The target was a rubrerythrin diiron-binding domain-containing protein from Archaeoglobus: MEDKILILKGIIEKAYRIEAGFENEAYFHGFIEVLDDEQKRVLLKLIMDSEKHKITLEKLAKILGFELSKPEEIKFSYDDKRIFNEIYELEITAKILYEQISERFADILGENVEIFKELAREEEMHAKLVEKYVDRTLRIV

The starting design was a 63-residue minibinder: MTEEEIEEKREELKEEFEEILISLLYFWADGVSEEDIREISRAFAEVYANKALAIILAREELQ

In silico complex, binder last:
């Protein structure tokens, strides 16, 4: 029971770091580099949704009885040729974390499990929004 | 960047973020007046412009 709660906390903390720190920096880095108005709209949509997800995780942590610390700054690669590839991988990672939470911890989460299922779907939608900008040749290398 | 260039860039970013936020909130913000959409967009644009500017300045120090 307590070991399972510690594992859940750890996964939520990883998701929170993405939402509050690393993912936000990647999105702003992308916004600075791109010139296409539609790409900028996609990036800003992701920024806005990430702020909502951050707040959602903070509320859920309180319900679960722990606090989320301000995440450590995450060093971003600054590789402008790979910005959408990196964003895509971040969105897929977040999706997987939320799926793991919903699949493995339903007994602890109760009705809150549906929130994590929705978060996973939103991260999949984010991945789809950027997928057309991913350079498949860079993924092979 | 000089202090003057930094402030000019900040204003450019604020205008750009605000324009896009207004567009997004029109699609996603049910029941919010046009005046409130613009006020909210301006407030968030200031926050986001400062975050983007911080990244730009940090990258210049690494170069």
């Amino acid at each position: 029971m307590e070991d399972k709660i510690l594992i859940l906390k750890g996964i939520i903390e990883k998701a929170y770091r993405i939402e509050a720190g690393f993912e936000n920096e990647a999105y702003f880095h992308g916004f600075i580099e791109v010139l296409d108005d539609e790409q900028k709209r996609v990036l800003l949509k992701l920024i806005m949704d990430s702020e909502k997800h951050k707040i959602t995780l903070e509320k859920l942590a309180k319900i679960l009885g722990f606090e989320l610390s301000k995440p450590e700054e995450i060093k971003f690669s600054y590789d402008d040729k790979r910005i959408f590839n990196e964003i895509y991988e971040l969105e897929i990672t977040a999706k997987i974390l939320y799926e793991q939470i919903s699949e493995r911890f339903a007994d602890i989460l109760g009705e809150n499990v549906e929130i994590f299922k929705e978060l996973a779907r939103e991260e999949e939608m984010h991945a789809k929004l950027v997928e057309k900008y991913v350079d498949r040749t860079l993924r092979i290398v | 960047m000089t202090e003057e260039e930094i402030e000019e860039k900040r204003e450019e970013l604020k205008e750009e973020f605000e324009e896009i936020l207004i567009s997004l909130l029109y699609f996603w913000a049910d029941g919010v007046s046009e005046e409130d959409i613009r006020e909210i967009s301006r407030a968030f644009a200031e926050v986001y412009a400062n975050k983007a500017l911080a990244i730009i300045l940090a990258r210049e120090e690494l170069q």

The site was mostly helical, with the target's hydrophobic Phe28, Phe31, Ile32, Leu44 and Met48 bordered by charged Glu33, Lys40, Arg41, Lys45 and Glu51. Two binder helices lay against it. All structures and outcomes here were model predictions, not experimental results. Each variant was made from and compared with the reference, the best design so far, and swaps carried forward only when their variant became the reference.

## E7K

Binder Glu7, in helix 1, had no steady target contact. For the E7K variant, the predicted strength of binding shrank. Lys7 made no steady contact either, but binder Lys51 lost its salt bridge to target Glu51, suggesting an indirect effect.

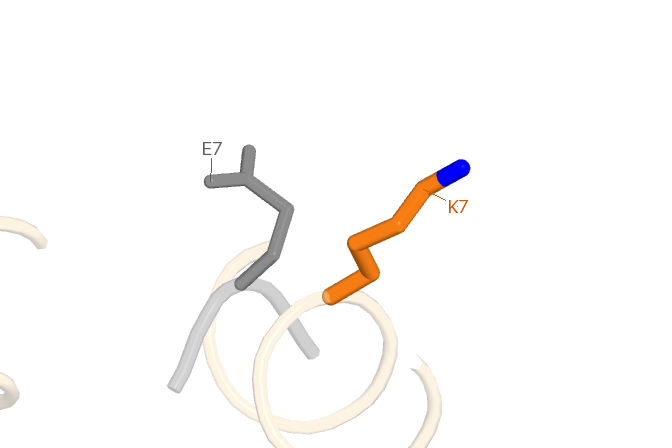
E7K, old side chain gray and new orange, with no target residue (blue in other close-ups) near enough to draw. Here and below, any dashes link polar atoms that lie close in one sampled model; the text follows the consensus of the predictions, so the two can differ.

## E16L+S23T

Binder Glu16 lay against target Phe31 and paired with Lys40, while binder Ser23 grazed target Arg41. In the model, E16L+S23T seemed to hurt binding badly. No reliable pose emerged, possibly because leucine could not keep the salt bridge.

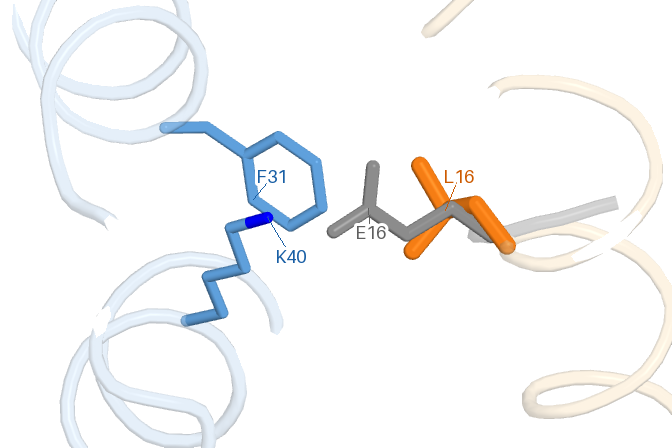
E16L overlaid on the reference pose, with target Phe31 and Lys40.

## F17L+R59M+L62F

Binder Phe17 nestled among target Phe28, Phe31 and Leu44. Binder Arg59 paired with target Glu33 and, like binder Leu62, touched target Tyr78. The predicted interaction suffered greatly. The variant could not be placed confidently, and lost aromatic packing or lost charge pairing may have contributed.

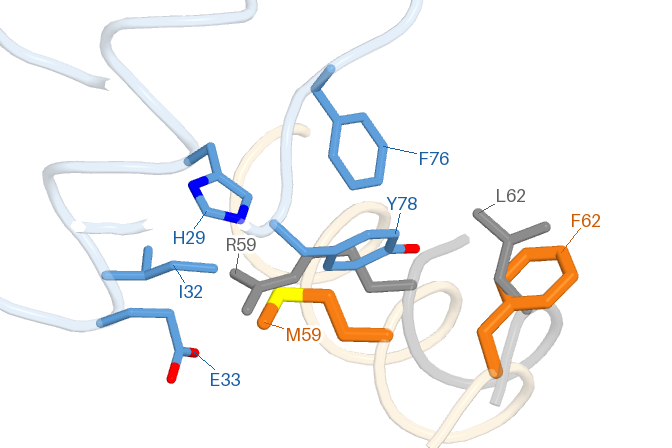
R59M and L62F, with target His29, Glu33 and Tyr78.

## L21M+A54E

Binder Leu21 touched target Leu44 and Met48, while binder Ala54 had no steady partner. Modelled binding improved, and L21M+A54E became the reference. Met21 kept the same partners, binder Ile20 gained target Asp37 and Lys40, and binder Tyr48 replaced Leu25 against target Met48. Flexible methionine may have let the helices resettle, though neither swap was tested alone.

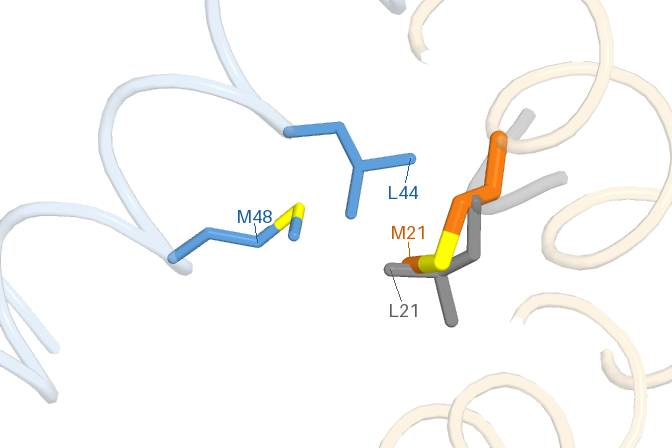
L21M, with target Leu44 and Met48.

## E16P

Binder Glu16 still met target Phe31 and Lys40. E16P yielded a binder expected to grip far less firmly than the reference. Its pose was uncertain. Proline removed the charge and probably disturbed helix 1 too, since it lacks a backbone amide hydrogen.

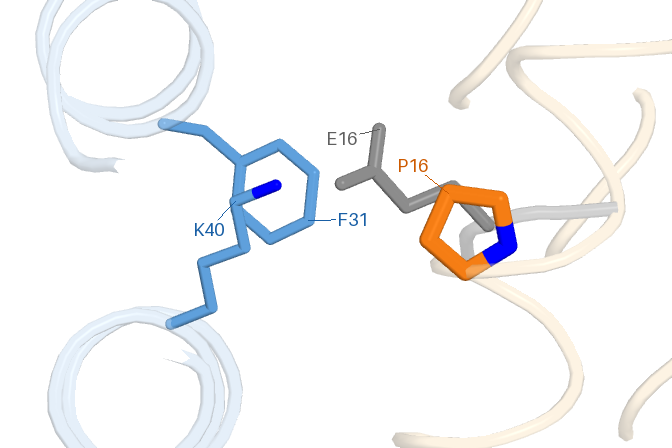
E16P, with target Phe31 and Lys40.

## S23P+A52K+I55V

Binder Ser23 now hydrogen-bonded to target Arg41, and binder Ala52 and Ile55 both touched target Ile32. Predicted binding after these swaps deteriorated sharply, leaving no dependable pose. A proline within a helix and a long, charged lysine against a hydrophobic patch were both plausible causes.

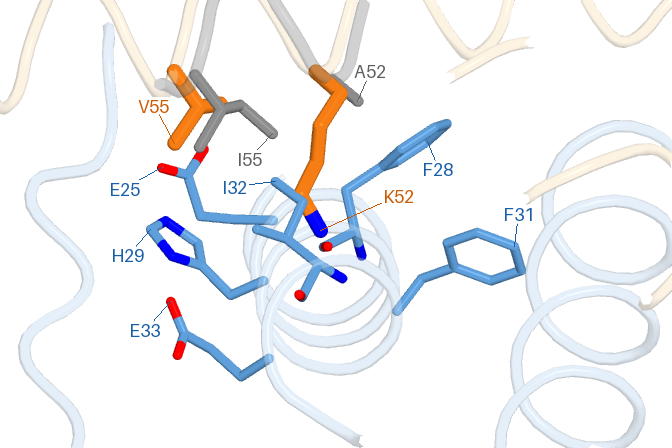
I55V and A52K overlaid on the reference pose, with target Phe28, His29 and Ile32.

## S23A+L57I

Binder Ser23 hydrogen-bonded to target Arg41, whereas binder Leu57 had no steady contact. For this variant, the computed strength of binding shrank greatly. The model found no convincing placement, perhaps because alanine lacked the serine hydroxyl, although L57I could not be excluded.

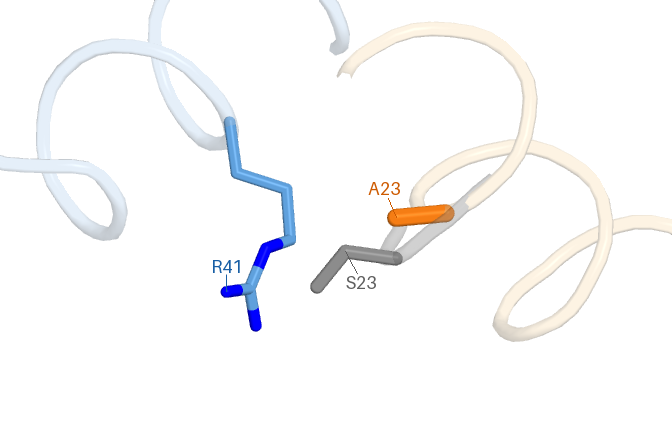
S23A, with target Arg41.

## R59E+L62A

Binder Arg59 engaged target His29 and Glu33, while binder Leu62 no longer had a steady partner. R59E+L62A seemed to hurt modelled binding severely. Glu59 kept a hydrogen bond to target His29 but sat near Glu33, so repulsion probably replaced the attraction of a salt bridge.

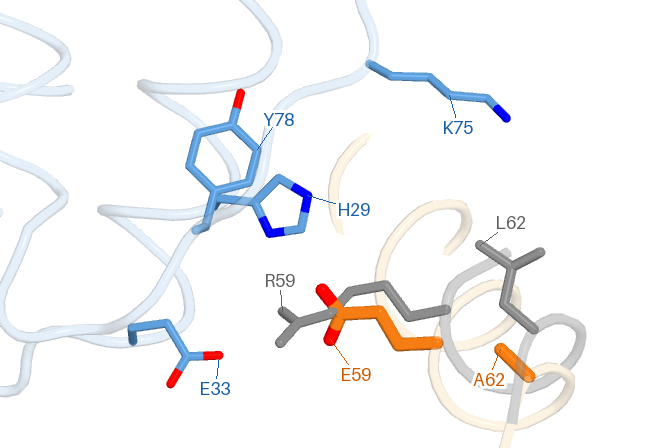
R59E and L62A, with target His29, Glu33 and Tyr78.

## I20T

Binder Ile20 touched target Phe31, Asp37, Lys40, Arg41 and Leu44. The predicted interaction with the I20T variant was essentially unaffected, and the reference stayed. Thr20 kept all those partners except Asp37, probably because threonine shares isoleucine's branched shape.

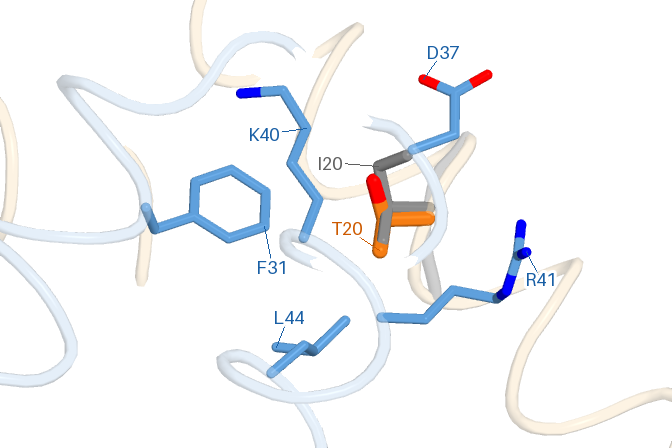
I20T, with target Phe31, Asp37, Lys40, Arg41 and Leu44.

## I20E+L24M+L62V

Binder Ile20 and Leu24 both rested on target Leu44, and binder Leu62 had no steady contact. Computed binding deteriorated versus the reference. Glu20 paired with target Arg41 but lost Leu44 and lay near the like-charged Asp37. Those costs may have outweighed both the salt bridge and binder Met24's added contacts with target Arg41 and Met48.

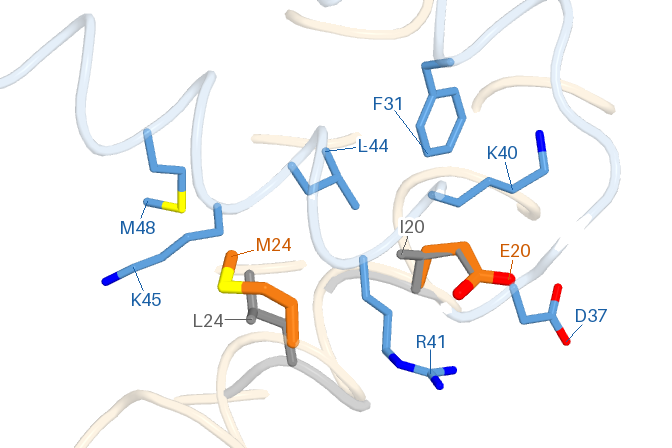
I20E and L24M, with target Asp37, Arg41, Leu44 and Met48.

## F17W+I20V

Binder Phe17 and Ile20 shared target Phe31 and Leu44. F17W+I20V yielded a binder predicted to grip much less firmly, with no trustworthy pose. Since position 20 had tolerated threonine, which resembles valine in shape, the bulky tryptophan was the likelier cause.

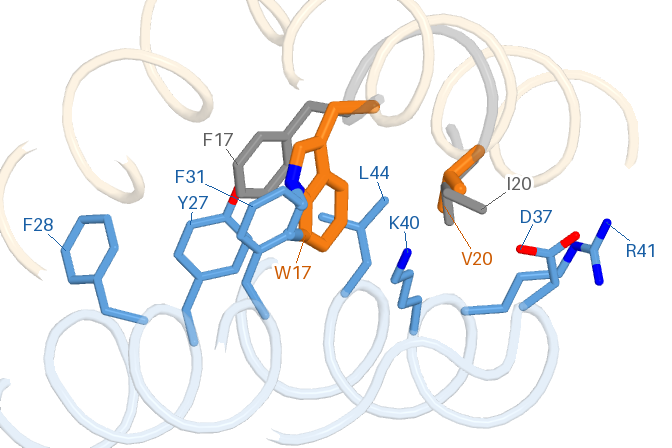
I20V and F17W, with target Phe28, Phe31 and Leu44.

## M21G

Binder Met21 lay against target Leu44 and Met48. Predicted binding after M21G improved, making this the reference. Gly21 only brushed target Leu44, while binder Phe44 gained contact with target Met48. Removing the side chain may have made room for helix 2, though the contacts did not fully explain the gain.

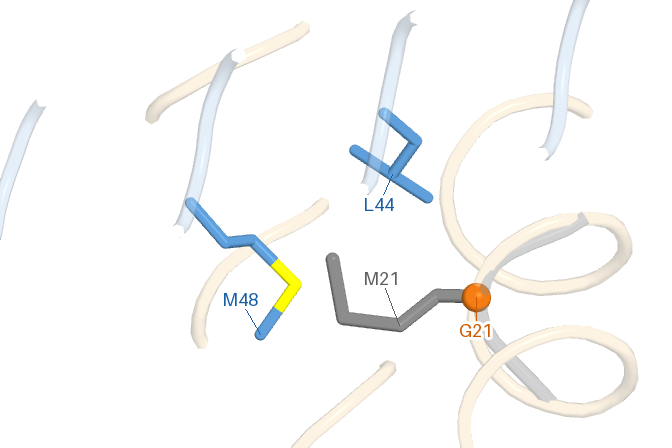
M21G, with target Leu44 and Met48.

## I20T beside Gly21

Binder Ile20 still touched target Phe31, Asp37, Lys40, Arg41 and Leu44. For this I20T variant, the predicted strength of binding shrank drastically, and no reliable pose remained. The same swap had been neutral beside Met21, so the binder may have depended more on isoleucine once the neighbouring side chain was gone.

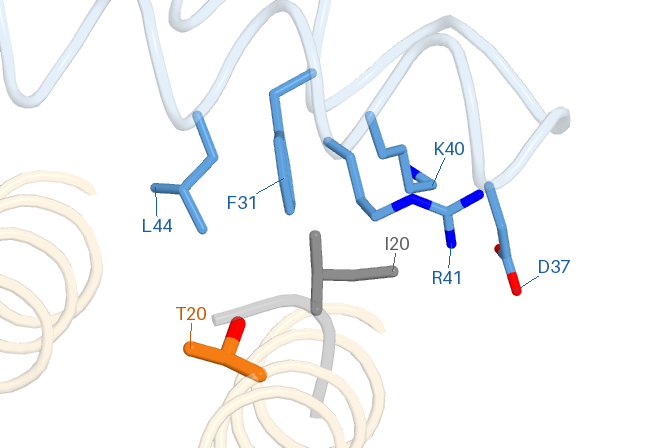
I20T overlaid on the reference pose, with target Phe31, Arg41 and Leu44.

## E16D+I20T+R59E

Binder Glu16 and Ile20 met target Phe31 and Lys40, and binder Arg59 paired with target Glu33. Together, the swaps seemed to hurt computed binding greatly. The pose was unresolved, but a shorter acid, weaker packing at position 20 and a reversed charge could each have contributed.

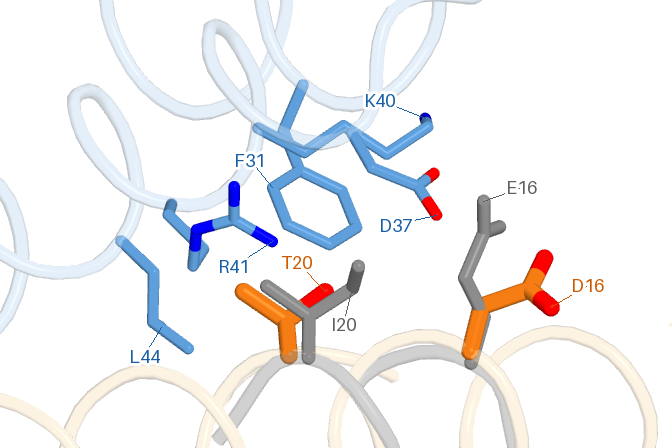
I20T and E16D overlaid on the reference pose, with target Phe31, Asp37 and Lys40.

## I20T+F27E+F44K

Binder Ile20 occupied its patch around target Phe31, binder Phe27 had no steady partner, and binder Phe44 touched target Leu44 and Met48. The modelled interaction benefited, and this variant became the reference. Glu27 formed a salt bridge with target Arg41, and Lys44 formed another with target Glu51 while still touching Met48. Thr20 lost only target Asp37. The new charge pairs plausibly compensated for threonine, though neither was tested separately.

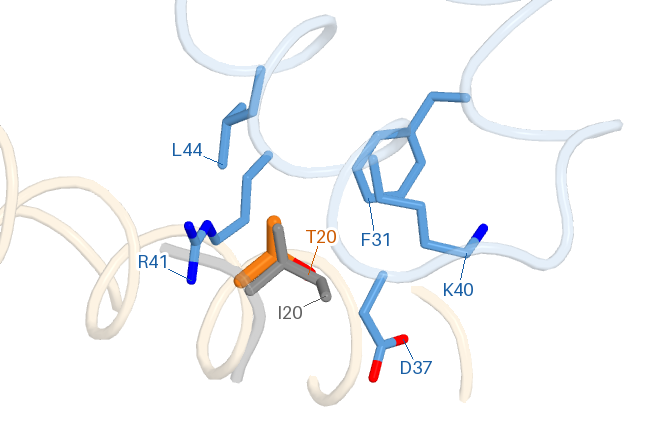
I20T, with target Phe31, Lys40, Arg41 and Leu44.

## K44R+R59M

Binder Lys44 paired with target Glu51, and binder Arg59 met target His29, Glu33 and Tyr78. Predicted binding deteriorated versus the reference. Arg44 preserved lysine's contacts, whereas Met59 kept only target His29, pointing to position 59 as the likelier cause.

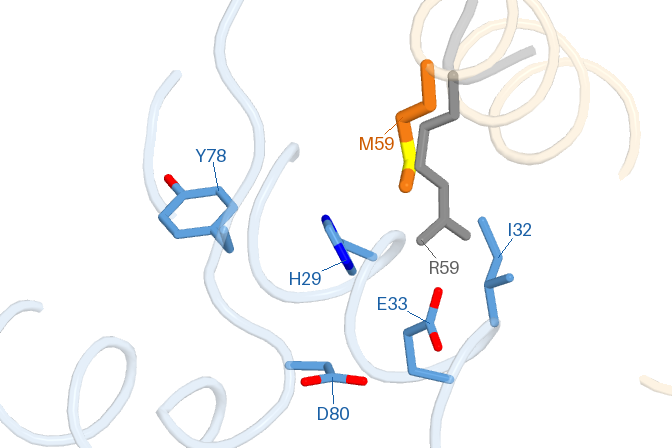
R59M, with target His29, Glu33 and Tyr78.

## F17Y+W28V+R59V

Binder Phe17 sat in the hydrophobic patch, binder Trp28 leaned on target Lys45, and binder Arg59 paired with target Glu33. These swaps yielded a binder expected to grip far less firmly. It could not be placed reliably, perhaps owing to a buried tyrosine hydroxyl or the valines' shorter reach.

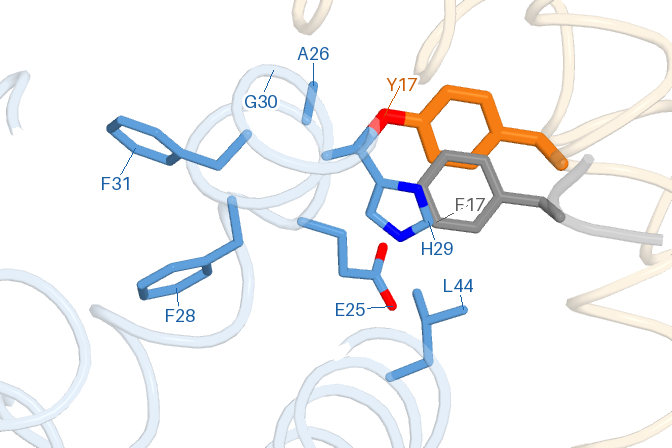
F17Y, with target Phe28, Phe31 and Leu44.

## I6R

Binder Ile6 made no steady target contact. Computed binding after I6R remained comparable, and the reference stayed. Arg6 found no partner either, probably because it lay too far from the site.

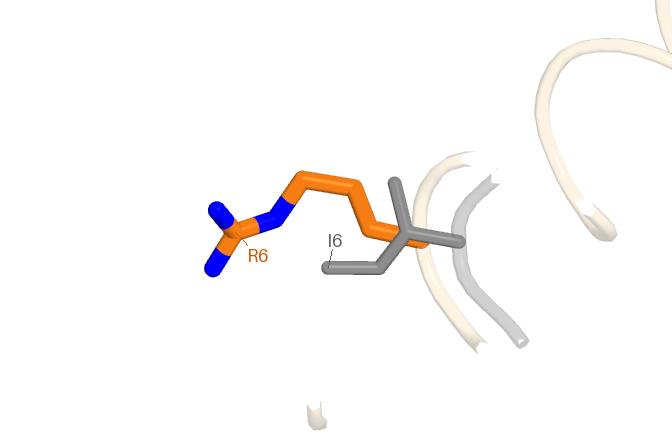
I6R, with no target residue near enough to draw.

## The final design and its site

The best design came from I20T+F27E+F44K and was predicted to bind far better than the start, with a confidently modelled interface. In all, it carried I20T+L21G+F27E+F44K+A54E: MTEEEIEEKREELKEEFEETGISLLYEWADGVSEEDIREISRAKAEVYANKALEIILAREELQ

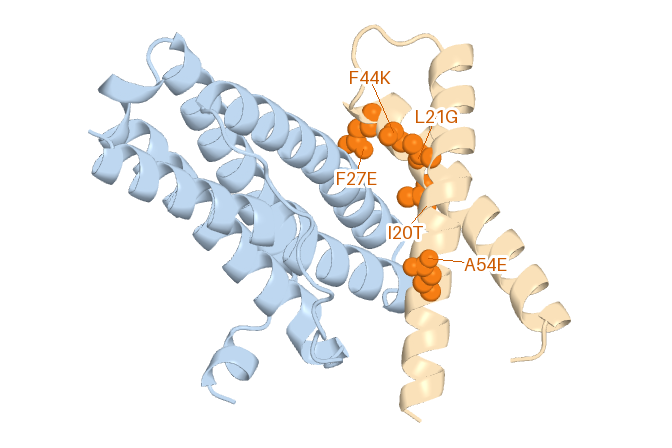
The final complex, target pale blue and binder pale orange, with side chains that differ from the start as orange spheres.

The predictions favored a hydrophobic centre ringed by complementary charges. Binder Phe17 and Tyr48 covered target Phe28 and Leu44, binder Leu24 and Trp28 lay along target Lys45, and binder Ala52, Ile55 and Ile56 gathered around target Ile32. Glycine did better than methionine at binder position 21. Position 20 suited isoleucine, or threonine when accompanied by Met21 or by Glu27 and Lys44.

At the rim, the model favored acids at binder positions 16 and 27 facing target Lys40 and Arg41, serine at 23 also facing Arg41, and bases at 44 and 59 facing target Glu51 and Glu33. It disfavored variants that put proline in helix 1, placed a new acid beside target Glu33 or Asp37, or replaced binder Glu16, Phe17, Ser23 or Arg59, although most of that evidence came from combined swaps.